Client: The target is a bacterial plasmid stabilization system protein, with this sequence: MAKPQGYQIILEKRAKKEAENIPPPQRHRIDKAISSLSVNPRPVSCKKITQKEGYRIRAGNYRILYTIDDKAKIIVIYRIKVKGKDTYK

The starting nanobody is: ELQLVESGGGLVQAGGSLTVSCAASGDVDSIRIMGWSRQAPGKERELVAEISVSGYIEYADTVKGRFTISRDNAKNTLYLQMNSLKPEDTAMYYCAALVVSRGIYIWHWGQGTQVTVSG

Modelled complex:
Amino acid sequence: MAKPQGYQIILEKRAKKEAENIPPPQRHRIDKAISSLSVNPRPVSCKKITQKEGYRIRAGNYRILYTIDDKAKIIVIYRIKVKGKDTYK
Amino acid sequence: ELQLVESGGGLVQAGGSLTVSCAASGDVDSIRIMGWSRQAPGKERELVAEISVSGYIEYADTVKGRFTISRDNAKNTLYLQMNSLKPEDTAMYYCAALVVSRGIYIWHWGQGTQVTVSG
Repeated sequence: MAKPQGYQIILEKRAKKEAENIPPPQRHRIDKAISSLSVNPRPVSCKKITQKEGYRIRAGNYRILYTIDDKAKIIVIYRIKVKGKDTYK
Repeated sequence: ELQLVESGGGLVQAGGSLTVSCAASGDVDSIRIMGWSRQAPGKERELVAEISVSGYIEYADTVKGRFTISRDNAKNTLYLQMNSLKPEDTAMYYCAALVVSRGIYIWHWGQGTQVTVSG
């Protein structure tokens, strides 16, 4: 039995633009991390974002911010950020 | 629509070699990752090898040093050269491709090709 994708993954406009600017091999790590959310939308490494609906996971020096709609089986990636002066701490 | 068709599977004796192929057609320009996974009867599917559009390659530890993944971009064909085959390599081998188009991430899978290693 194959375990195909469960959730549809869609990048919002800003995250799509951010992904286009990521050089390899970092882009490869980003693509793998994003695609894995389809089967496991809440991996053990994910963290819920404080005072916002959504989650984040890490991919190297990048953070991927997303929301989950369990009823529709849709994940929306709304940011792909390089680690720097983060404001969420 | 992307289509993936595997071929080249068969019966081979332990210690032997075999190459499986995956021909991609349709929306091939949006492929970001291609790879091979395998599934033996009664077992979970496991990743074997993958190659990115930029040429970055990863292998499962169980096949490292014995298997080689490659891609012929002119023919849109993915290859897996398998050397030093063992009975535990017996499985259905599936080609997979991650397509990313207009911000949408979709894995496509072929129907598989059977590799059987006797010995």

Consultant: Every structure and outcome here comes from a computer prediction, and none is confirmed by experiment.

Client: Numbering straight along each chain, the first trial makes Arg32Asp in the binder's CDR1 and Leu98Lys in its CDR3. What happens?

Consultant: Arg32 forms a salt bridge with target Asp31 and lies against target Arg27, while Leu98 rests on target Asp31 and Ser35. The variant ranks far lower, so the starting design stays. No reliable binding pose emerges. An acid facing target Asp31 may be repelled, and lysine may be costly to bury, but the two effects cannot be separated.

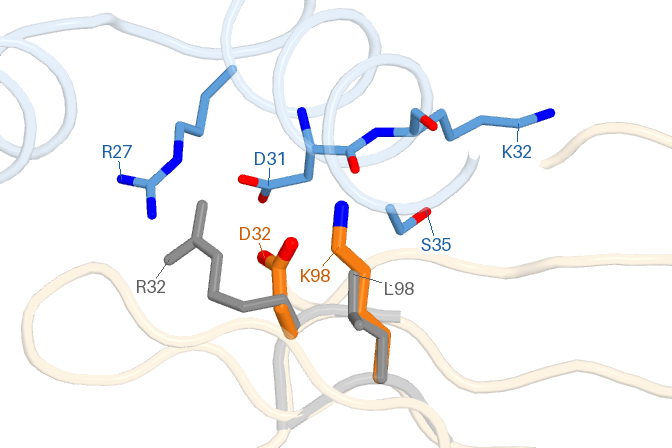
Arg32Asp and Leu98Lys are laid onto the earlier pose, with old side chains gray, new ones orange, and target Arg27, Asp31, Lys32 and Ser35 blue. Dashes in these pictures mark polar contacts in a single prediction; the discussion ignores those that don't recur across predictions.

Client: What about Tyr105Arg in CDR3?

Consultant: Tyr105 pairs its backbone with target Ile9, touches the target's Ile9, Leu11, Asp31 and Ile34, and hydrogen bonds to that aspartate. Predicted affinity falls sharply, and tyrosine stays. The variant cannot be placed with confidence, probably because a charged group suits this largely hydrophobic patch poorly.

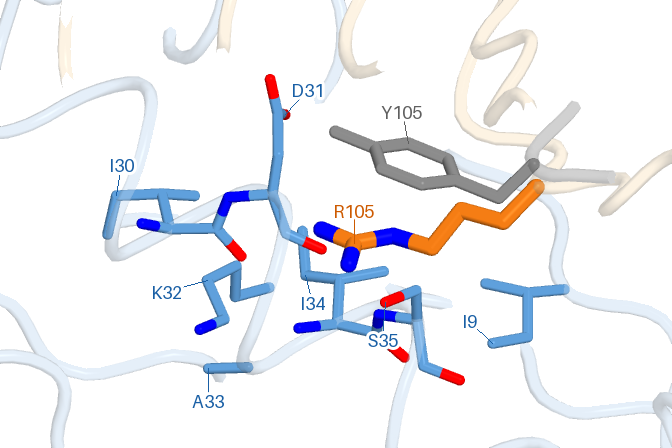
Tyr105Arg is laid onto the earlier pose near target Ile9, Asp31 and Ile34.

Client: How does Ser54Tyr in CDR2 fare together with Leu98Phe?

Consultant: Ser54 touches target Pro24, and Leu98 meets target Asp31 and Ser35. The pair ranks higher and becomes the best design so far. Tyr54 spans target Pro24, Arg27 and His28, and Phe98 lies on target Ile34 and Ser35. Nearby contacts shift, with binder Glu50 losing its hydrogen bond to target His28. The rings plausibly cover the helix more fully, though neither can take the credit alone.

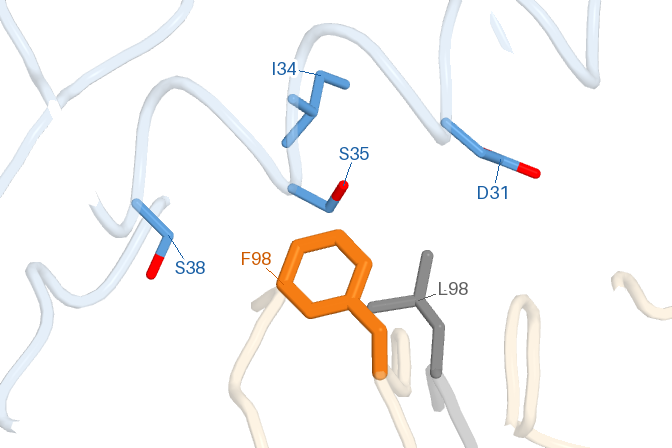
Leu98Phe is shown with target Asp31, Ile34, Ser35 and Ser38.

Client: On that design, what does Ile33Thr in CDR1 do?

Consultant: Ile33 sits against Asp31 and Lys32 on the target helix. The mutation is expected to hurt badly and is dropped. Thr33 has no lasting contact with the target, which suggests that a smaller, more polar side chain leaves this space unfilled.

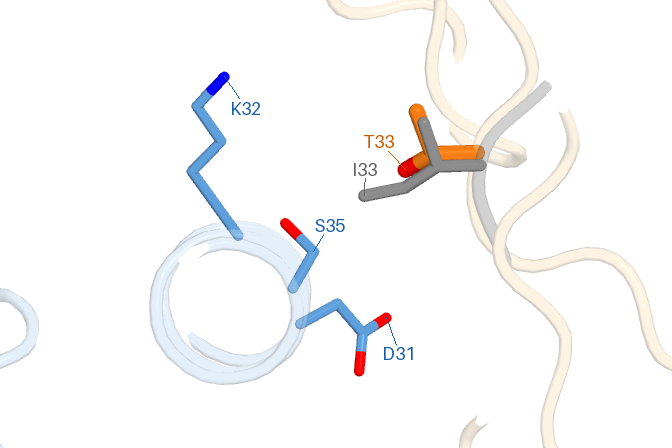
Ile33Thr is shown beside target Asp31, Lys32 and Ser35.

Client: And Arg32Thr combined with Ser52Asn in CDR2?

Consultant: Arg32 holds its salt bridge to target Asp31, and Ser52 just grazes target His28. This variant is far inferior by the score and is set aside. It has no dependable pose from which to read contacts. Losing the charge pair is a reasonable guess, but Asn52 may contribute too.

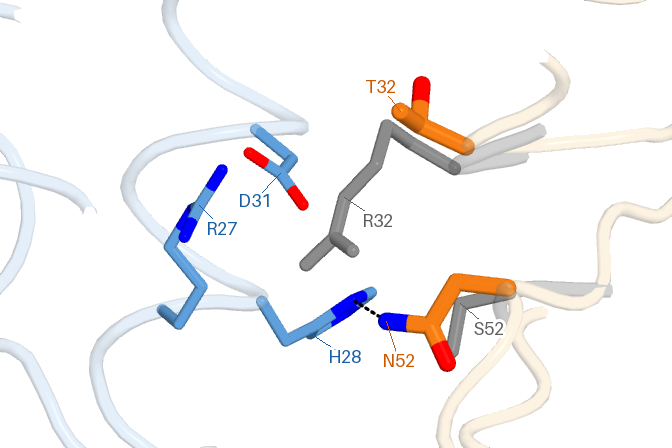
Arg32Thr and Ser52Asn appear with target Arg27, His28 and Asp31.

Client: Suppose Arg32Asp comes with Glu50Trp in CDR2?

Consultant: Both old residues form salt bridges, Arg32 with target Asp31 and Glu50 with target Lys32. The combination ranks far below the best design so far, so neither mutation is kept. Its placement on the target is uncertain. Removing both complementary charges probably matters, as might the bulk of tryptophan.

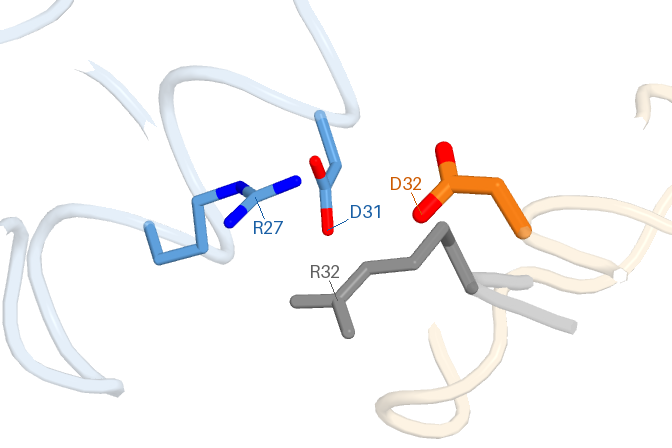
Arg32Asp is shown with target Arg27 and Asp31.

Client: What comes of Ile33Tyr?

Consultant: Ile33 rests on target Asp31 and Lys32. Tyrosine is predicted to impair binding severely, and isoleucine remains. Tyr33 keeps both contacts and adds a hydrogen bond to target Ser35, but binder Tyr54 loses target His28, and binder Tyr94 loses target Ala2. The larger ring may push the binder out of position, outweighing its local gains.

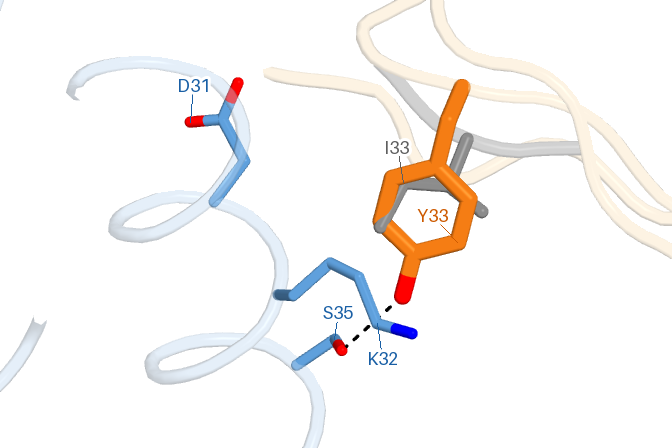
Ile33Tyr appears alongside target Asp31, Lys32 and Ser35.

Client: How about Ile106Gln in CDR3?

Consultant: Ile106 makes no consistent contact with the target. Predicted affinity rises, and Gln106 joins the best design so far. Glutamine makes no consistent contact either, and binder Tyr94 loses its touch on target Ala2, so the contacts do not explain the gain.

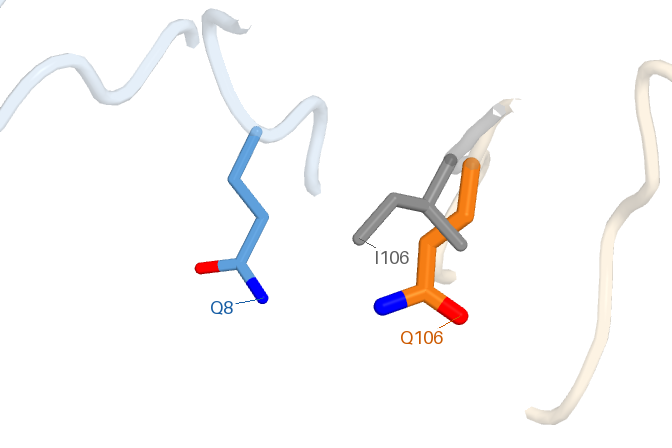
Ile106Gln is shown with target Gln8.

Client: With Gln106 in place, what does Phe98Ile do?

Consultant: Phe98 covers Ile34 and Ser35 on the target helix. The variant ranks much lower, so phenylalanine is retained. Ile98 reaches only target Ser35. Amid other shifts, hydrogen bonds disappear between binder Tyr105 and target Arg27 and between binder Trp107 and target Ser38. The shorter, branched side chain seems unable to match the ring's hydrophobic contact with target Ile34.

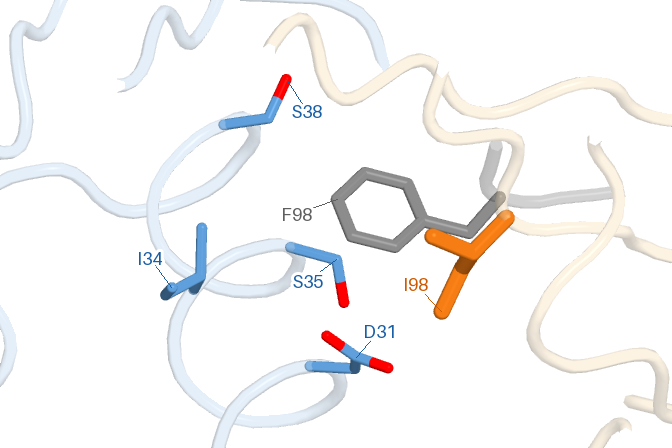
Phe98Ile appears with target Asp31, Ile34, Ser35 and Ser38.

Client: And Ile104Ser, in the same loop?

Consultant: Ile104 lies against Gln8 on a target strand. Serine is inferior by the score and is not kept. It hydrogen bonds to that glutamine, but an exposed polar bond may be worth less than the packing it replaces. Isoleucine may also hold the loop in a strand-like shape more readily.

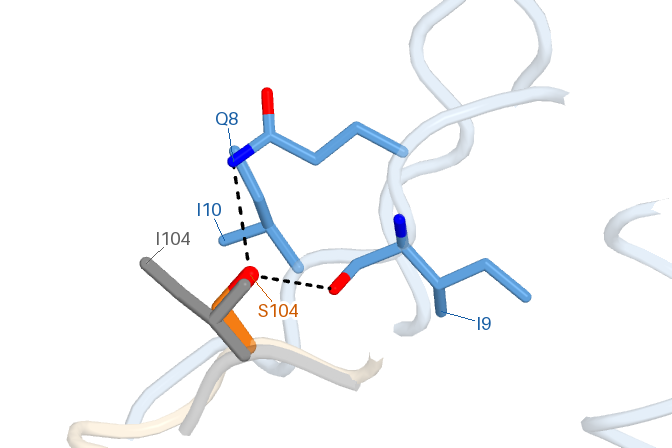
Ile104Ser is shown by target Gln8, Ile9 and Ile10.

Client: What happens with Ser52Asn and Tyr56Met, both in CDR2?

Consultant: Ser52 touches target His28, and Tyr56 lies across target Pro25 and His28. Predicted affinity falls steeply, and both mutations are discarded. Asn52 gains a hydrogen bond to the histidine, but Met56 misses the proline, and binder Tyr54 comes off target Arg27, among other losses. Either the missing flat ring or crowding by asparagine could be responsible.

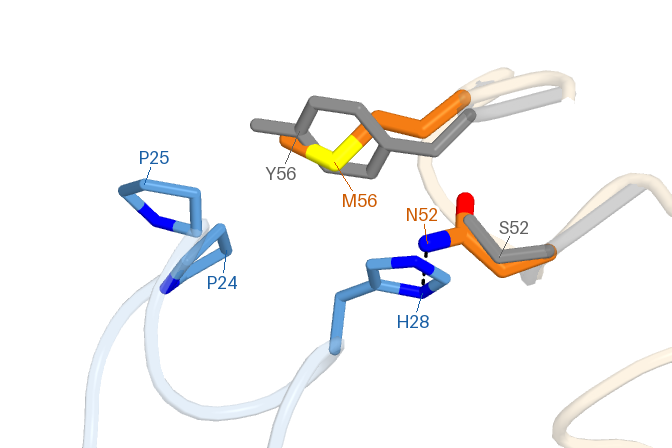
Ser52Asn and Tyr56Met appear with target Pro24, Pro25 and His28.

Client: What does Arg32Asn do by itself?

Consultant: Arg32 pairs with target Asp31 while lying against the like-charged target Arg27. The mutation is expected to hurt greatly, so arginine stays. Asn32 still touches target Asp31 and hydrogen bonds to it, but the salt bridge is gone, as is binder Tyr105's bond to that aspartate. This single change suggests that arginine's charge and reach outweigh any repulsion from target Arg27.

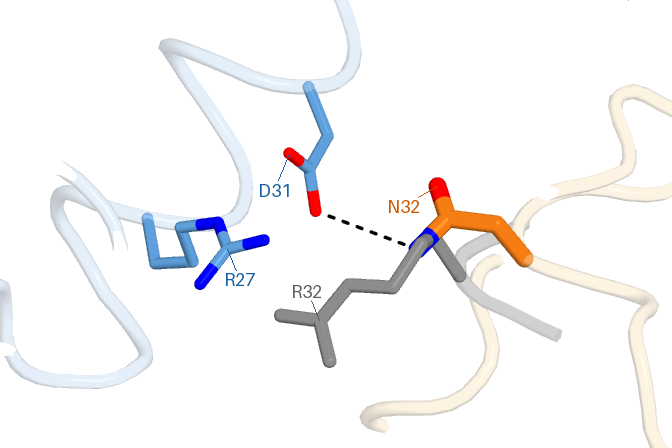
Arg32Asn is shown beside target Arg27 and Asp31.

Client: How does Glu58Lys in CDR2 compare?

Consultant: Glu58 forms a salt bridge with target Lys32. The variant ranks about level, and the best design so far keeps glutamate. Lys58 puts a like charge near target Lys32, while binder Arg45, in the framework, gains a hydrogen bond to the backbone of target Met1. The lost bridge may be exposed and worth little, or the new bond may compensate.

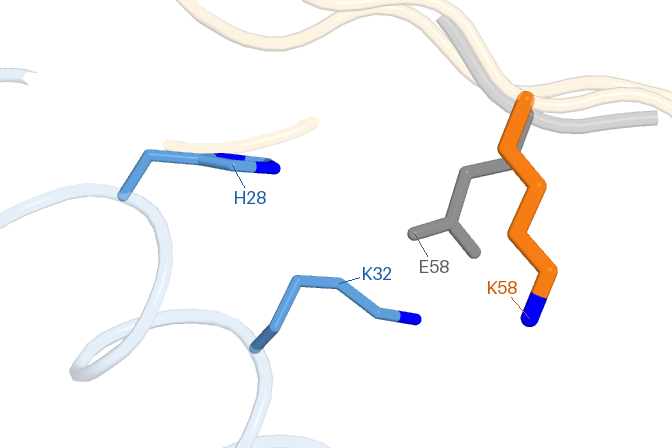
Glu58Lys appears with target His28 and Lys32.

Client: What about Trp107Leu in CDR3?

Consultant: Trp107 rests on target Ser35 and hydrogen bonds to target Ser38. Leucine is predicted to impair binding heavily and is rejected. It only brushes target Ser38 and Val39, presumably because it has neither the broad surface nor the hydrogen bond donor of the indole ring.

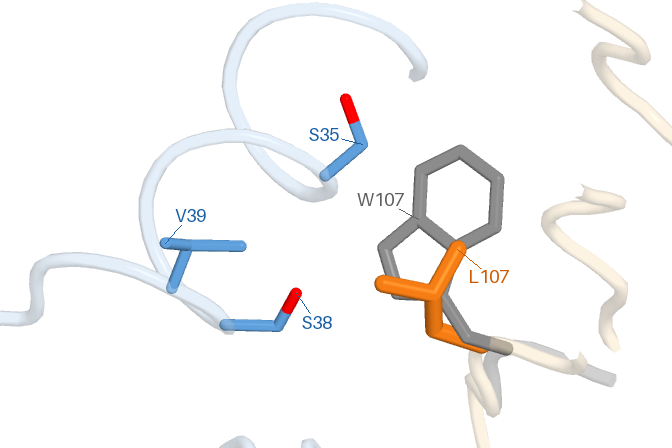
Trp107Leu is shown with target Ser35, Ser38 and Val39.

Client: And Tyr105Leu?

Consultant: Tyr105 sits on target Ile9, Leu11 and Ile34, and at this stage hydrogen bonds to target Arg27 and Asp31. The variant ranks lower and is not carried forward. Leu105 preserves those hydrophobic contacts and the backbone bond to target Ile9, so the missing side-chain hydrogen bonds are the likely cost.

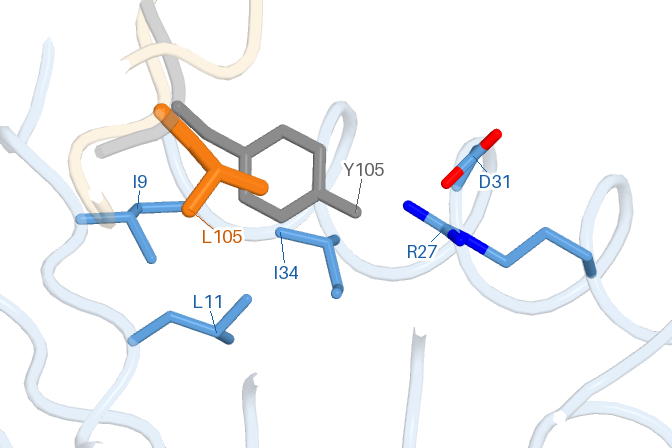
Tyr105Leu appears among target Ile9, Leu11, Arg27, Asp31 and Ile34.

Client: What does Tyr105Phe give?

Consultant: It replaces the same tyrosine, whose ring meets the hydrophobic patch and whose hydroxyl reaches target Arg27 and Asp31. Predicted affinity falls, so tyrosine stays. Phe105 keeps the packing and backbone pairing but lacks those polar bonds, and binder Trp107 loses its bond to target Ser38. With the leucine result, this points to the hydroxyl being useful in its own right.

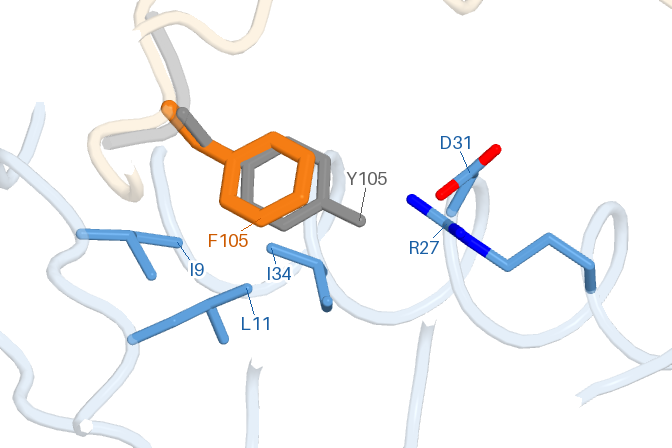
Tyr105Phe is shown with target Ile9, Leu11, Arg27, Asp31 and Ile34.

Client: How does Val100Leu in CDR3 fare?

Consultant: Val100 makes only glancing contact with target Leu11 and Arg27. Leucine is superior by the score and enters the best design so far. Leu100 settles against target Leu11, and binder Trp107 gains a hydrogen bond to the backbone of target Ser35. The extra length probably closes a small hydrophobic gap.

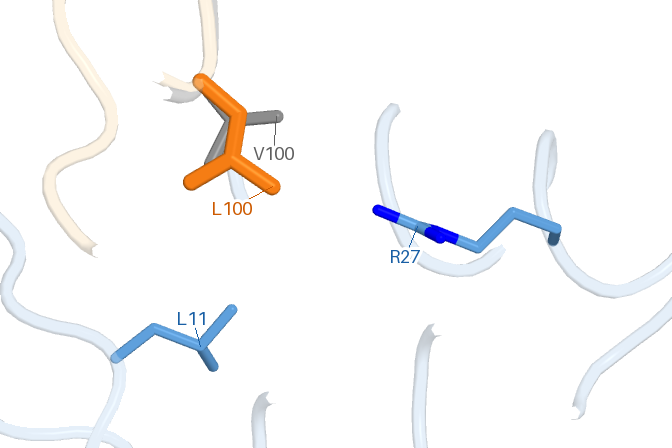
Val100Leu appears beside target Leu11 and Arg27.

Client: From there, what does Ile33Leu do?

Consultant: Ile33 still touches target Asp31 and Lys32. Predicted affinity is essentially unchanged, and isoleucine is retained. Leu33 contacts only the lysine, and binder Arg45 loses its bond to the backbone of target Ala2. Set beside threonine and tyrosine, this suggests that a medium-sized aliphatic side chain matters more than its exact branching.

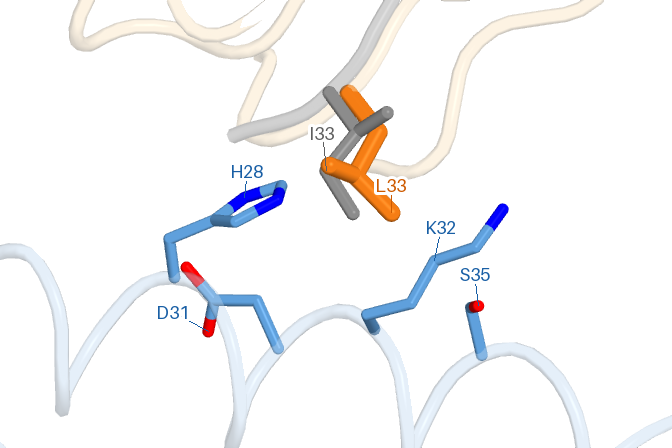
Ile33Leu is shown with target His28, Asp31, Lys32 and Ser35.

Client: What about Arg32Trp together with Gly103Tyr in CDR3?

Consultant: Arg32 has its salt bridge to target Asp31, and Gly103 pairs backbone to backbone with target Leu11. The variant ranks far lower, and neither mutation is adopted. Trp32 lies on target Arg27 and Asp31 without a charge pair. Tyr103 keeps the backbone bond and touches target Leu11, Lys13 and Lys16, and the backbone of binder Arg102 bonds to target Lys16. The lost salt bridge would fit the Arg32Asn result, but replacing a flexible glycine may also carry a cost.

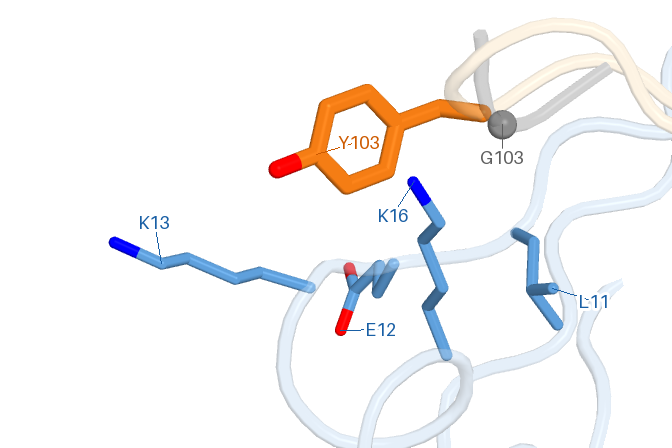
Gly103Tyr appears with target Leu11, Glu12, Lys13 and Lys16.

Client: Which design is best overall?

Consultant: The one carrying Ser54Tyr, Leu98Phe, Val100Leu and Ile106Gln ranks far above the start and has a confidently predicted interface. Its sequence is: ELQLVESGGGLVQAGGSLTVSCAASGDVDSIRIMGWSRQAPGKERELVAEISVYGYIEYADTVKGRFTISRDNAKNTLYLQMNSLKPEDTAMYYCAAFVLSRGIYQWHWGQGTQVTVSG

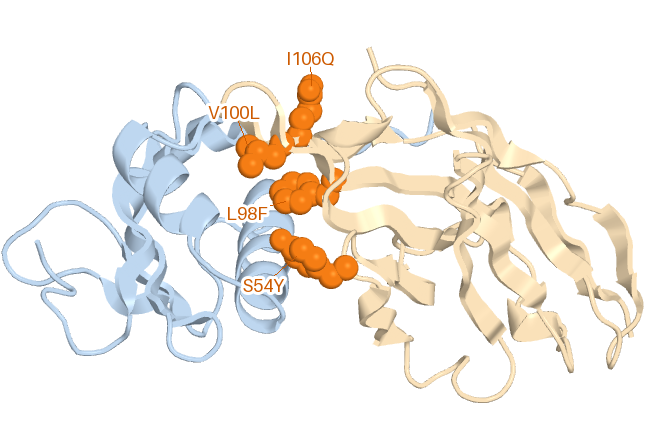
The whole final complex shows the target in pale blue and the binder in pale orange, with side chains that differ from the start as orange spheres.

Client: So what does this target want from a binder?

Consultant: The predictions favor a binder that grips the target's helix and its neighboring strand together. Along the strand, binder Gly103 and Tyr105 pair their backbones with target Leu11 and Ile9, supported by hydrophobic side chains at binder positions 100 and 104. Tyrosine does best at 105, where it both covers the hydrophobic patch and bonds to target Arg27 and Asp31. Glutamine is preferred to isoleucine at 106, for reasons the contacts leave open.

Against the helix, the predictions favor binder Arg32 opposite target Asp31, isoleucine or leucine at binder position 33, and the rings of binder Phe98 and Trp107 around target Ile34 and Ser35. Binder Tyr54 and Tyr56 cover target Pro24, Pro25 and His28, and binder Glu50 pairs with target Lys32, though these positions change only in paired mutations. The charge at binder position 58 appears to matter little.

The changes to avoid in the binder, by these predictions, are giving up arginine at 32, going small and polar or bulky at 33, trading the rings at 98 or 107 for aliphatic side chains, and putting a positive charge at 105. An added hydrogen bond is also a poor bet when it costs existing packing or the salt bridge to target Asp31.